Student: The target is a polymerase nucleotidyl transferase domain-containing protein from Hyphomicrobiales.

Target sequence: MRRDELIEGILAEADAIRALGATALYIFGSRARDEARDDSDLDAYVDVAPERFGLVELVRLEDLLKSALQIEVQLSTRDALHPRLRARIEREAVRVL

Starting minibinder: SSPLEERRQERKERDAWIAKQANKYLNKGAALVAALKAAGKSDAETAKGASEFLDMFKKVMGRVTKLNGQI

The predicted pose of the binder on its target:
């Protein structure tokens, strides 16, 4: 799946993504660079409403994306990234919503 | 400092960060168990809630570990 198709697929779920407590979603890694192999995972992180978003919401959101895109998804929140890693990822990330 | 010392310090910082995230989630798990007991749930119901939480915790912590890197 090419990046434009990924972005369209994510945007089709925007209302459900926001209903789970995500306020923004970013992709990074090989799929964000449009360099992914077919078996590559989607790397993504989200901004969240911090008092309303926990483990349940993260797992549900990952499962939503996995089902919608039919690829494996590695989802985290921005604050779960170590600050050094976060800085590197933020430079390459593409905001989708 | 040397490249080896920098990599050792980065691994130490990463591991401490991963442990901090795990403790945040484990504290929420303890609060869930306490809330189930306070609501009068049976031991079996409380154990089921704890087990479901631990399954989600393991999945999320695998992801946190992978994304925060390995050397």
């Amino acid at each position: 799946m090419r990046r434009d198709e990924l972005i369209e697929g994510i945007l089709a779920e925007a209302d459900a993504i926001r209903a789970l407590g995500a306020t923004a979603l970013y992709i990074f890694g090989s799929r964000a660079r449009d360099e992914a192999r077919d078996d590559s995972d989607l790397d993504a992180y989200v901004d969240v409403a911090p008092e309303r978003f926990g483990l349940v919401e993260l797992v549900r959101l990952e499962d939503l994306l996995k089902s919608a895109l039919q690829i494996e998804v590695q989802l985290s929140t921005r604050d779960a990234l170590h600050p050094r890693l976060r800085a590197r990822i933020e430079r390459e990330a593409v905001r989708v919503l | 400092s040397s490249p080896l010392e920098e990599r050792r310090q980065e691994r130490k910082e990463r591991d401490a960060w991963i442990a901090k995230q795990a403790n945040k989630y484990l504290n929420k798990g303890a609060a869930l168990v306490a809330a189930l007991k306070a609501a009068g749930k049976s031991d079996a119901e409380t154990a089921k809630g704890a087990s479901e939480f631990l399954d989600m915790f393991k999945k999320v912590m695998g992801r946190v570990t992978k994304l925060n890197g390995q050397i």

Tutor: Every structure and binding effect discussed here is a prediction, and none is measured.

Student: In the binder, F53 rests against target L55, and L67 against target F28. True or false: F53K with L67A weakens binding.

Tutor: True, it is predicted to weaken, so the parent stays. The mutant has no reliable bound position. Losing hydrophobic contact is a likely cause, though the two changes can't be judged separately.

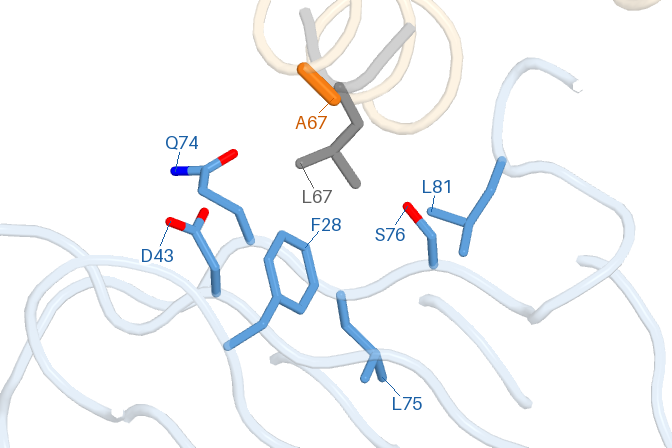
L67A near target F28, L75 and L81, with the old side chain gray, the new one orange and target residues blue. In every panel, a dashed line is a polar contact in that particular model; the discussion ignores those that don't recur across predictions.

Student: Binder N68 hydrogen-bonds to the target backbone at A80 and H82 and touches L85. So if I introduce N68L, does binding go down?

Tutor: Yes, predicted binding drops, and no clear pose emerges. Leucine is similar in size, but its side chain can't form hydrogen bonds, which probably explains the loss. N68 stays.

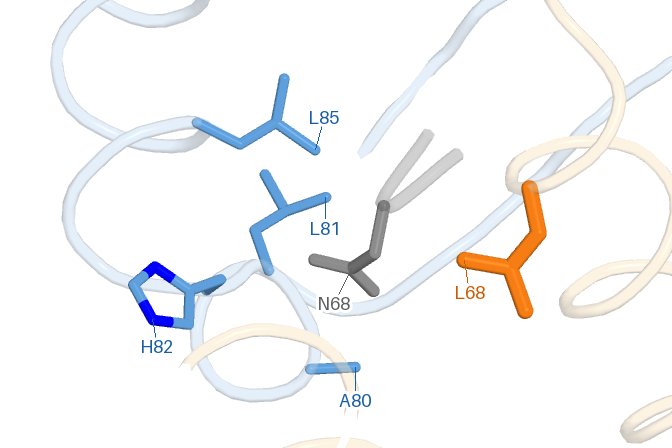
N68L laid onto the parent's pose, beside target A80, L81, H82 and L85.

Student: Binder R63 lies against target E62 and Q74, forming a salt bridge with E62. Does R63K improve binding?

Tutor: No, it's predicted to be roughly neutral, so R63 remains. Lysine keeps the salt bridge but leaves target Q74, while binder L67 picks up target L81 and L85. Either positive side chain seems to serve.

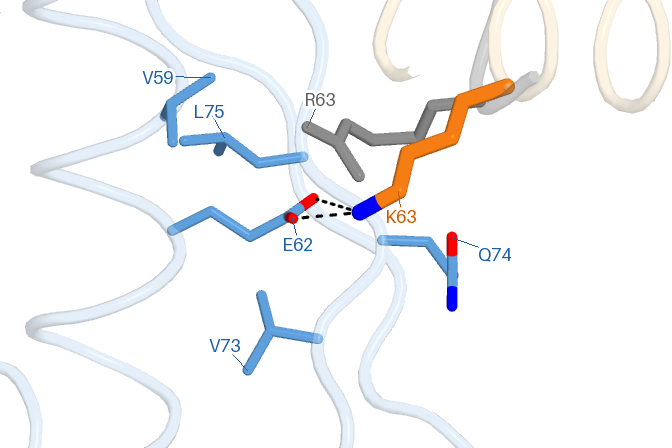
R63K with target V59, E62 and Q74.

Student: Binder V64 only grazes target A80. I'm curious whether V64K holds the target more firmly than the parent does.

Tutor: No, less firmly in the prediction, so V64 stays. There is no dependable pose to inspect, but a long, charged side chain may fit poorly so close to the target.

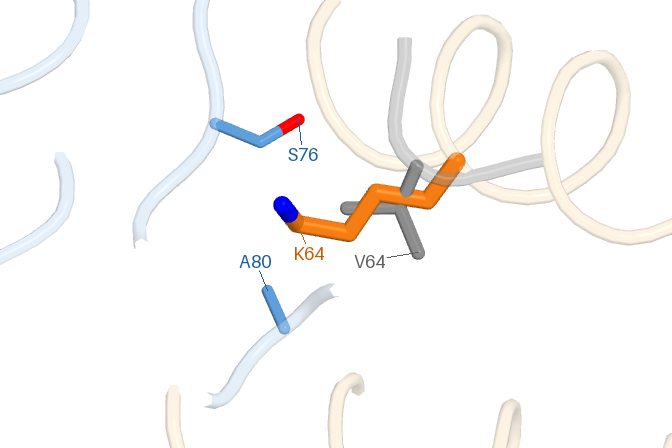
V64K beside target S76 and A80.

Student: Binder E10 just brushes target R84. Tag the E10K mutant: better, worse or tie.

Tutor: A predicted tie, and the parent stands. Lysine also hardly reaches target R84, which may be why reversing the charge matters so little.

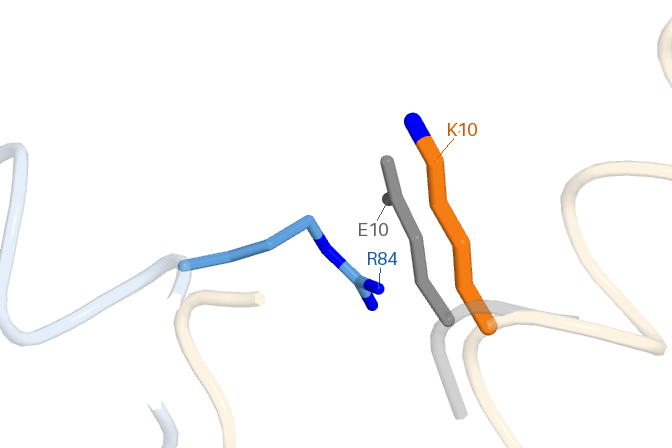
E10K beside target R84.

Student: Binder W17 lies across target A80, L81, H82 and P83 and hydrogen-bonds to the A80 backbone, while binder E10 still brushes target R84. True or false: E10I with W17H weakens binding.

Tutor: False, predicted binding becomes far stronger, and this mutant is the new parent. Binder I10 packs against target R84. H17 gives up target P83 but hydrogen-bonds to the backbone of D79, A80 and H82. The smaller, polar ring plausibly suits that exposed backbone, while isoleucine can cover the arginine's hydrocarbon stem. Neither change can take the credit alone.

Elsewhere, binder Q21, M56 and L67 gain contacts with target D79, L55 and L81, respectively. Binder K66 loses its salt bridge to target D41, and binder R63 its packing against target E62.

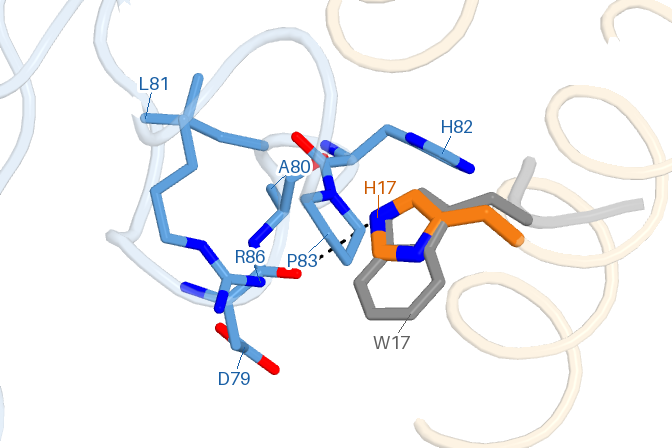
W17H among target D79, A80, L81, H82 and P83.

Student: Binder R14 has a glancing contact with target H82, and binder Y25 leans on target L55. If I introduce R14Q and Y25I, does binding go down?

Tutor: Yes, it is predicted to fall steeply, so neither is kept. The mutant can't be placed on the target with confidence. Removing the aromatic ring from target L55 is a plausible cause, but R14Q could contribute.

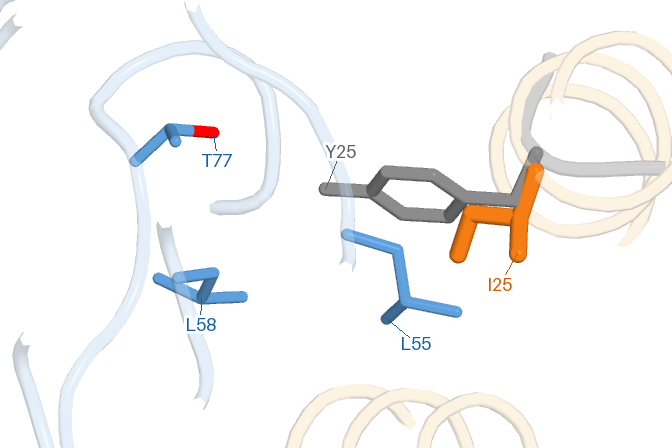
Y25I with target L55, L58 and T77.

Student: Binder F53 also sits against target L55. Does F53Y improve binding?

Tutor: Yes, predicted binding improves, and this becomes the parent. Tyrosine rests on target L55 as phenylalanine does, so the contacts don't explain the gain.

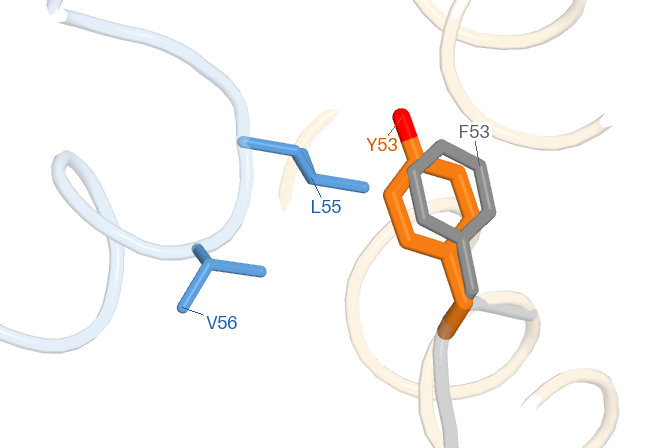
F53Y beside target L55 and V56.

Student: Binder R63 now forms a salt bridge with target E62 and both touches and hydrogen-bonds to Q74. I wonder whether R63N leaves the target bound more firmly.

Tutor: No, about as firmly by prediction, so R63 stays. Asparagine hydrogen-bonds to target E62, and binder L67 gains contact with target F28. A neutral polar contact can apparently stand in for the salt bridge.

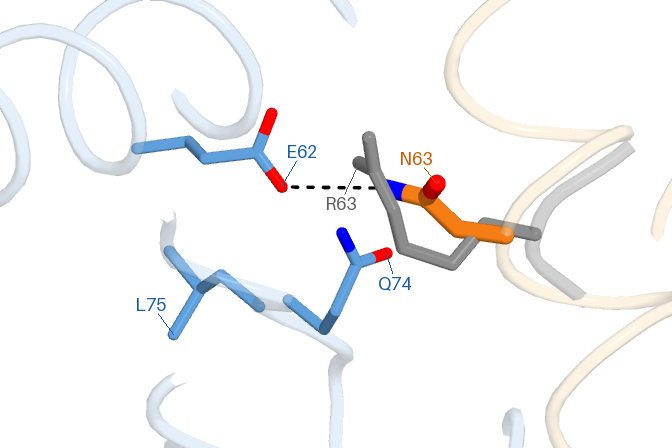
R63N with target E62, Q74 and L75.

Student: Binder Y53 covers target L55. Is Y53H better, worse or a tie?

Tutor: Far worse in the prediction, so Y53 stays. Histidine still meets target L55, and binder K28 gains contact with target G54, so no lost contact accounts for it. Perhaps the leucine needs a larger, more hydrophobic ring, which phenylalanine and tyrosine both supply.

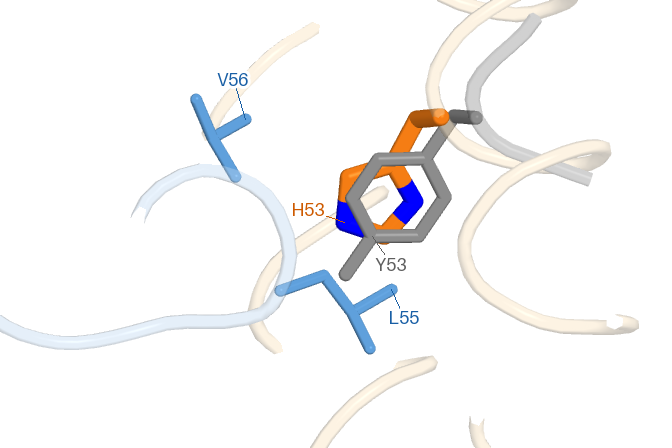
Y53H beside target L55 and V56.

Student: Binder I10 lies against target R84, and binder K59 forms a salt bridge with target E62. True or false: I10S with K59E weakens binding.

Tutor: True, predicted binding is much weaker, and the parent stands. Serine trades packing for a hydrogen bond to target R84, while glutamate puts a negative charge beside target E62. Repulsion, lost packing or both could be responsible.

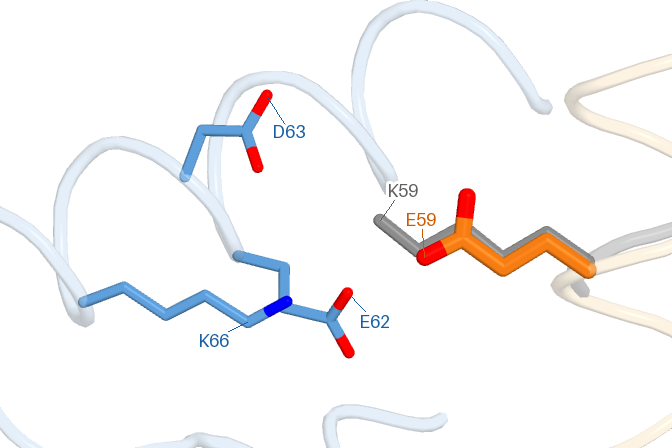
K59E with target E62, D63 and K66.

Student: Binder K28 only skims target P50, F53 and G54. So if I introduce K28Q, does binding go down?

Tutor: No, it is predicted to go up, and this mutant becomes the parent. Glutamine hydrogen-bonds to the backbone of target L55, probably helping to secure a residue that several binder side chains already surround.

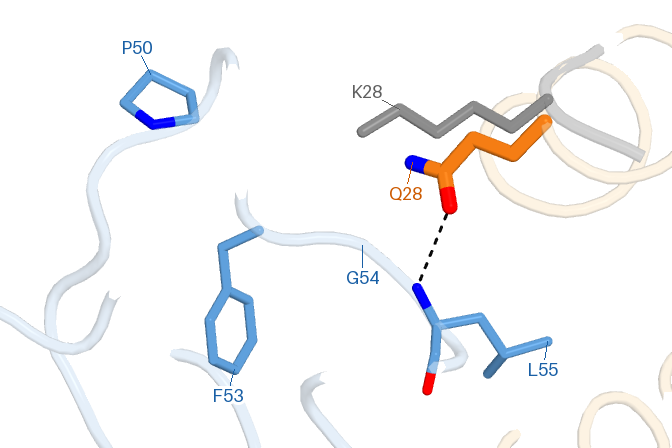
K28Q near target P50, F53, G54 and L55.

Student: Binder K59 and R63 both pair with target E62, and R63 also hydrogen-bonds to target Q74 and the L75 backbone. Does K59R with R63K improve binding?

Tutor: No, the computed effect is roughly neutral, and neither is carried forward. R59 forms salt bridges with target E62 and D63. K63 keeps target E62 and Q74, with its backbone bond shifting to V73. Both sit near target K66, whose like charge may offset the added attraction.

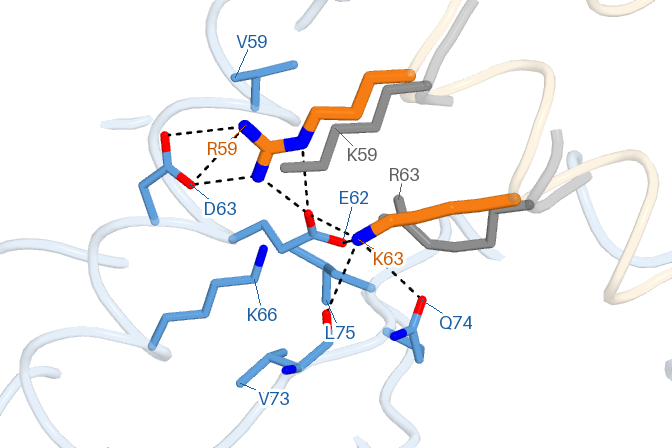
K59R and R63K with target E62, D63, K66, V73 and Q74.

Student: At the binder's tip, I71 touches target H82, R84 and L85. I'm curious whether I71V gives a firmer hold.

Tutor: No, the modelled hold is about the same, so I71 stays. The shorter valine keeps target H82 and R84 but misses L85, suggesting that this contact is dispensable.

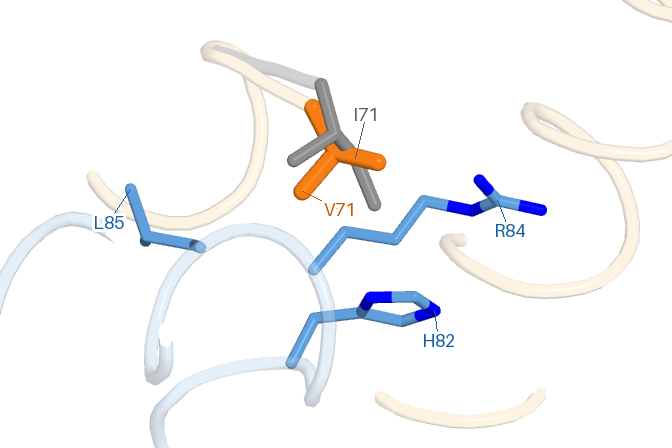
I71V beside target H82, R84 and L85.

Student: Binder Q21 rests on target D79 and A80, hydrogen-bonding to D79's side chain and backbone. Tag Q21V: better, worse or tie.

Tutor: A tie in predicted binding, and Q21 remains. Valine keeps only the contact with target A80. Binder H17 stops packing against that alanine and moves a backbone bond from target H82 to L81. The glutamine's hydrogen bonds may add little over those water would supply.

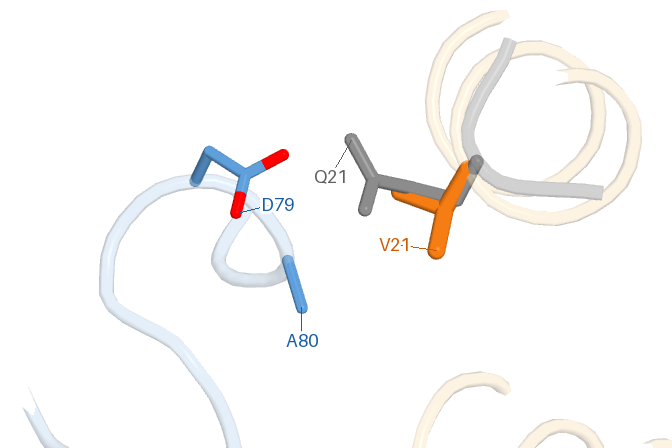
Q21V beside target D79 and A80.

Student: Binder Q70 touches target L85 and hydrogen-bonds to target R88. True or false: Q70N weakens binding.

Tutor: False, predicted binding barely shifts, and the parent stays. The shorter asparagine makes no lasting contact with the target, so this position seems to contribute little.

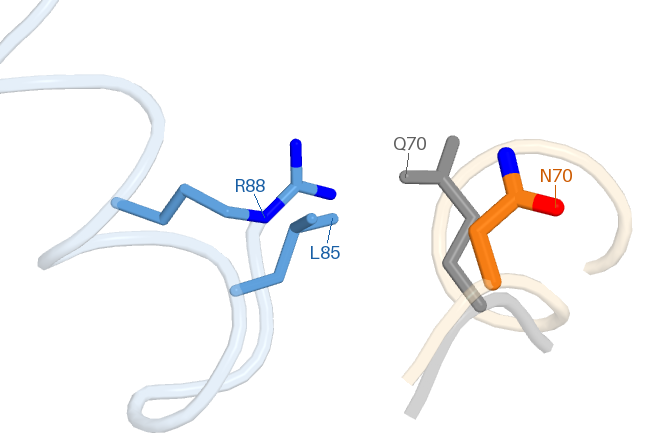
Q70N with target L85 and R88.

Student: Binder V60 nestles against target L55 and L58. If I introduce V60L, does binding go down?

Tutor: Yes, it is predicted to drop, so V60 stays. Leucine touches the same residues, and binder L67 gains target F28, so the contacts give no clear reason. The extra bulk may fit this spot less well.

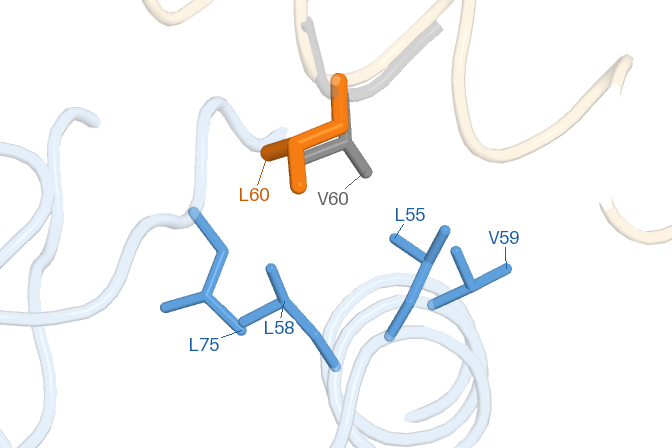
V60L among target L55, L58, V59 and L75.

Student: Which design comes out best overall?

Tutor: The one carrying E10I, W17H, K28Q and F53Y. It is predicted to bind far better than the start, with a confidently modelled interface.

Its sequence: SSPLEERRQIRKERDAHIAKQANKYLNQGAALVAALKAAGKSDAETAKGASEYLDMFKKVMGRVTKLNGQI

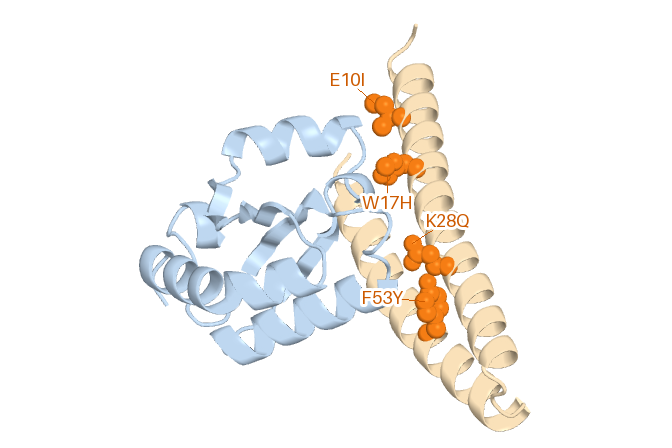
The whole final complex, with the target pale blue, the binder pale orange and the side chains that differ from the start as orange spheres.

Student: What does this target want from a binder?

Tutor: The predictions favor hydrophobic cover around target L55, V56, L58 and V59, supplied by binder Y25, Y53, M56 and V60. Tyrosine is the best of the residues tried at binder position 53, valine beats leucine at 60, and glutamine at 28 adds a hydrogen bond to the target's L55 backbone.

They also favor compact polar side chains, binder H17 and N68, that hydrogen-bond to the target backbone from D79 to H82. Binder I10 packs against target R84 nearby, although its benefit is seen only together with H17. Facing target E62, positive residues suit binder position 59, while 63 accepts arginine, lysine or asparagine. Binder positions 21, 70 and 71 tolerate the smaller residues tried.

In the binder, the predictions argue against histidine at 53, leucine at 60 or 68, and lysine at 64. Less certainly, because these changes come in pairs, they disfavor a negative charge at 59, losing the aromatic ring at 25 or 53, and shrinking the hydrophobic side chains at 10 and 67.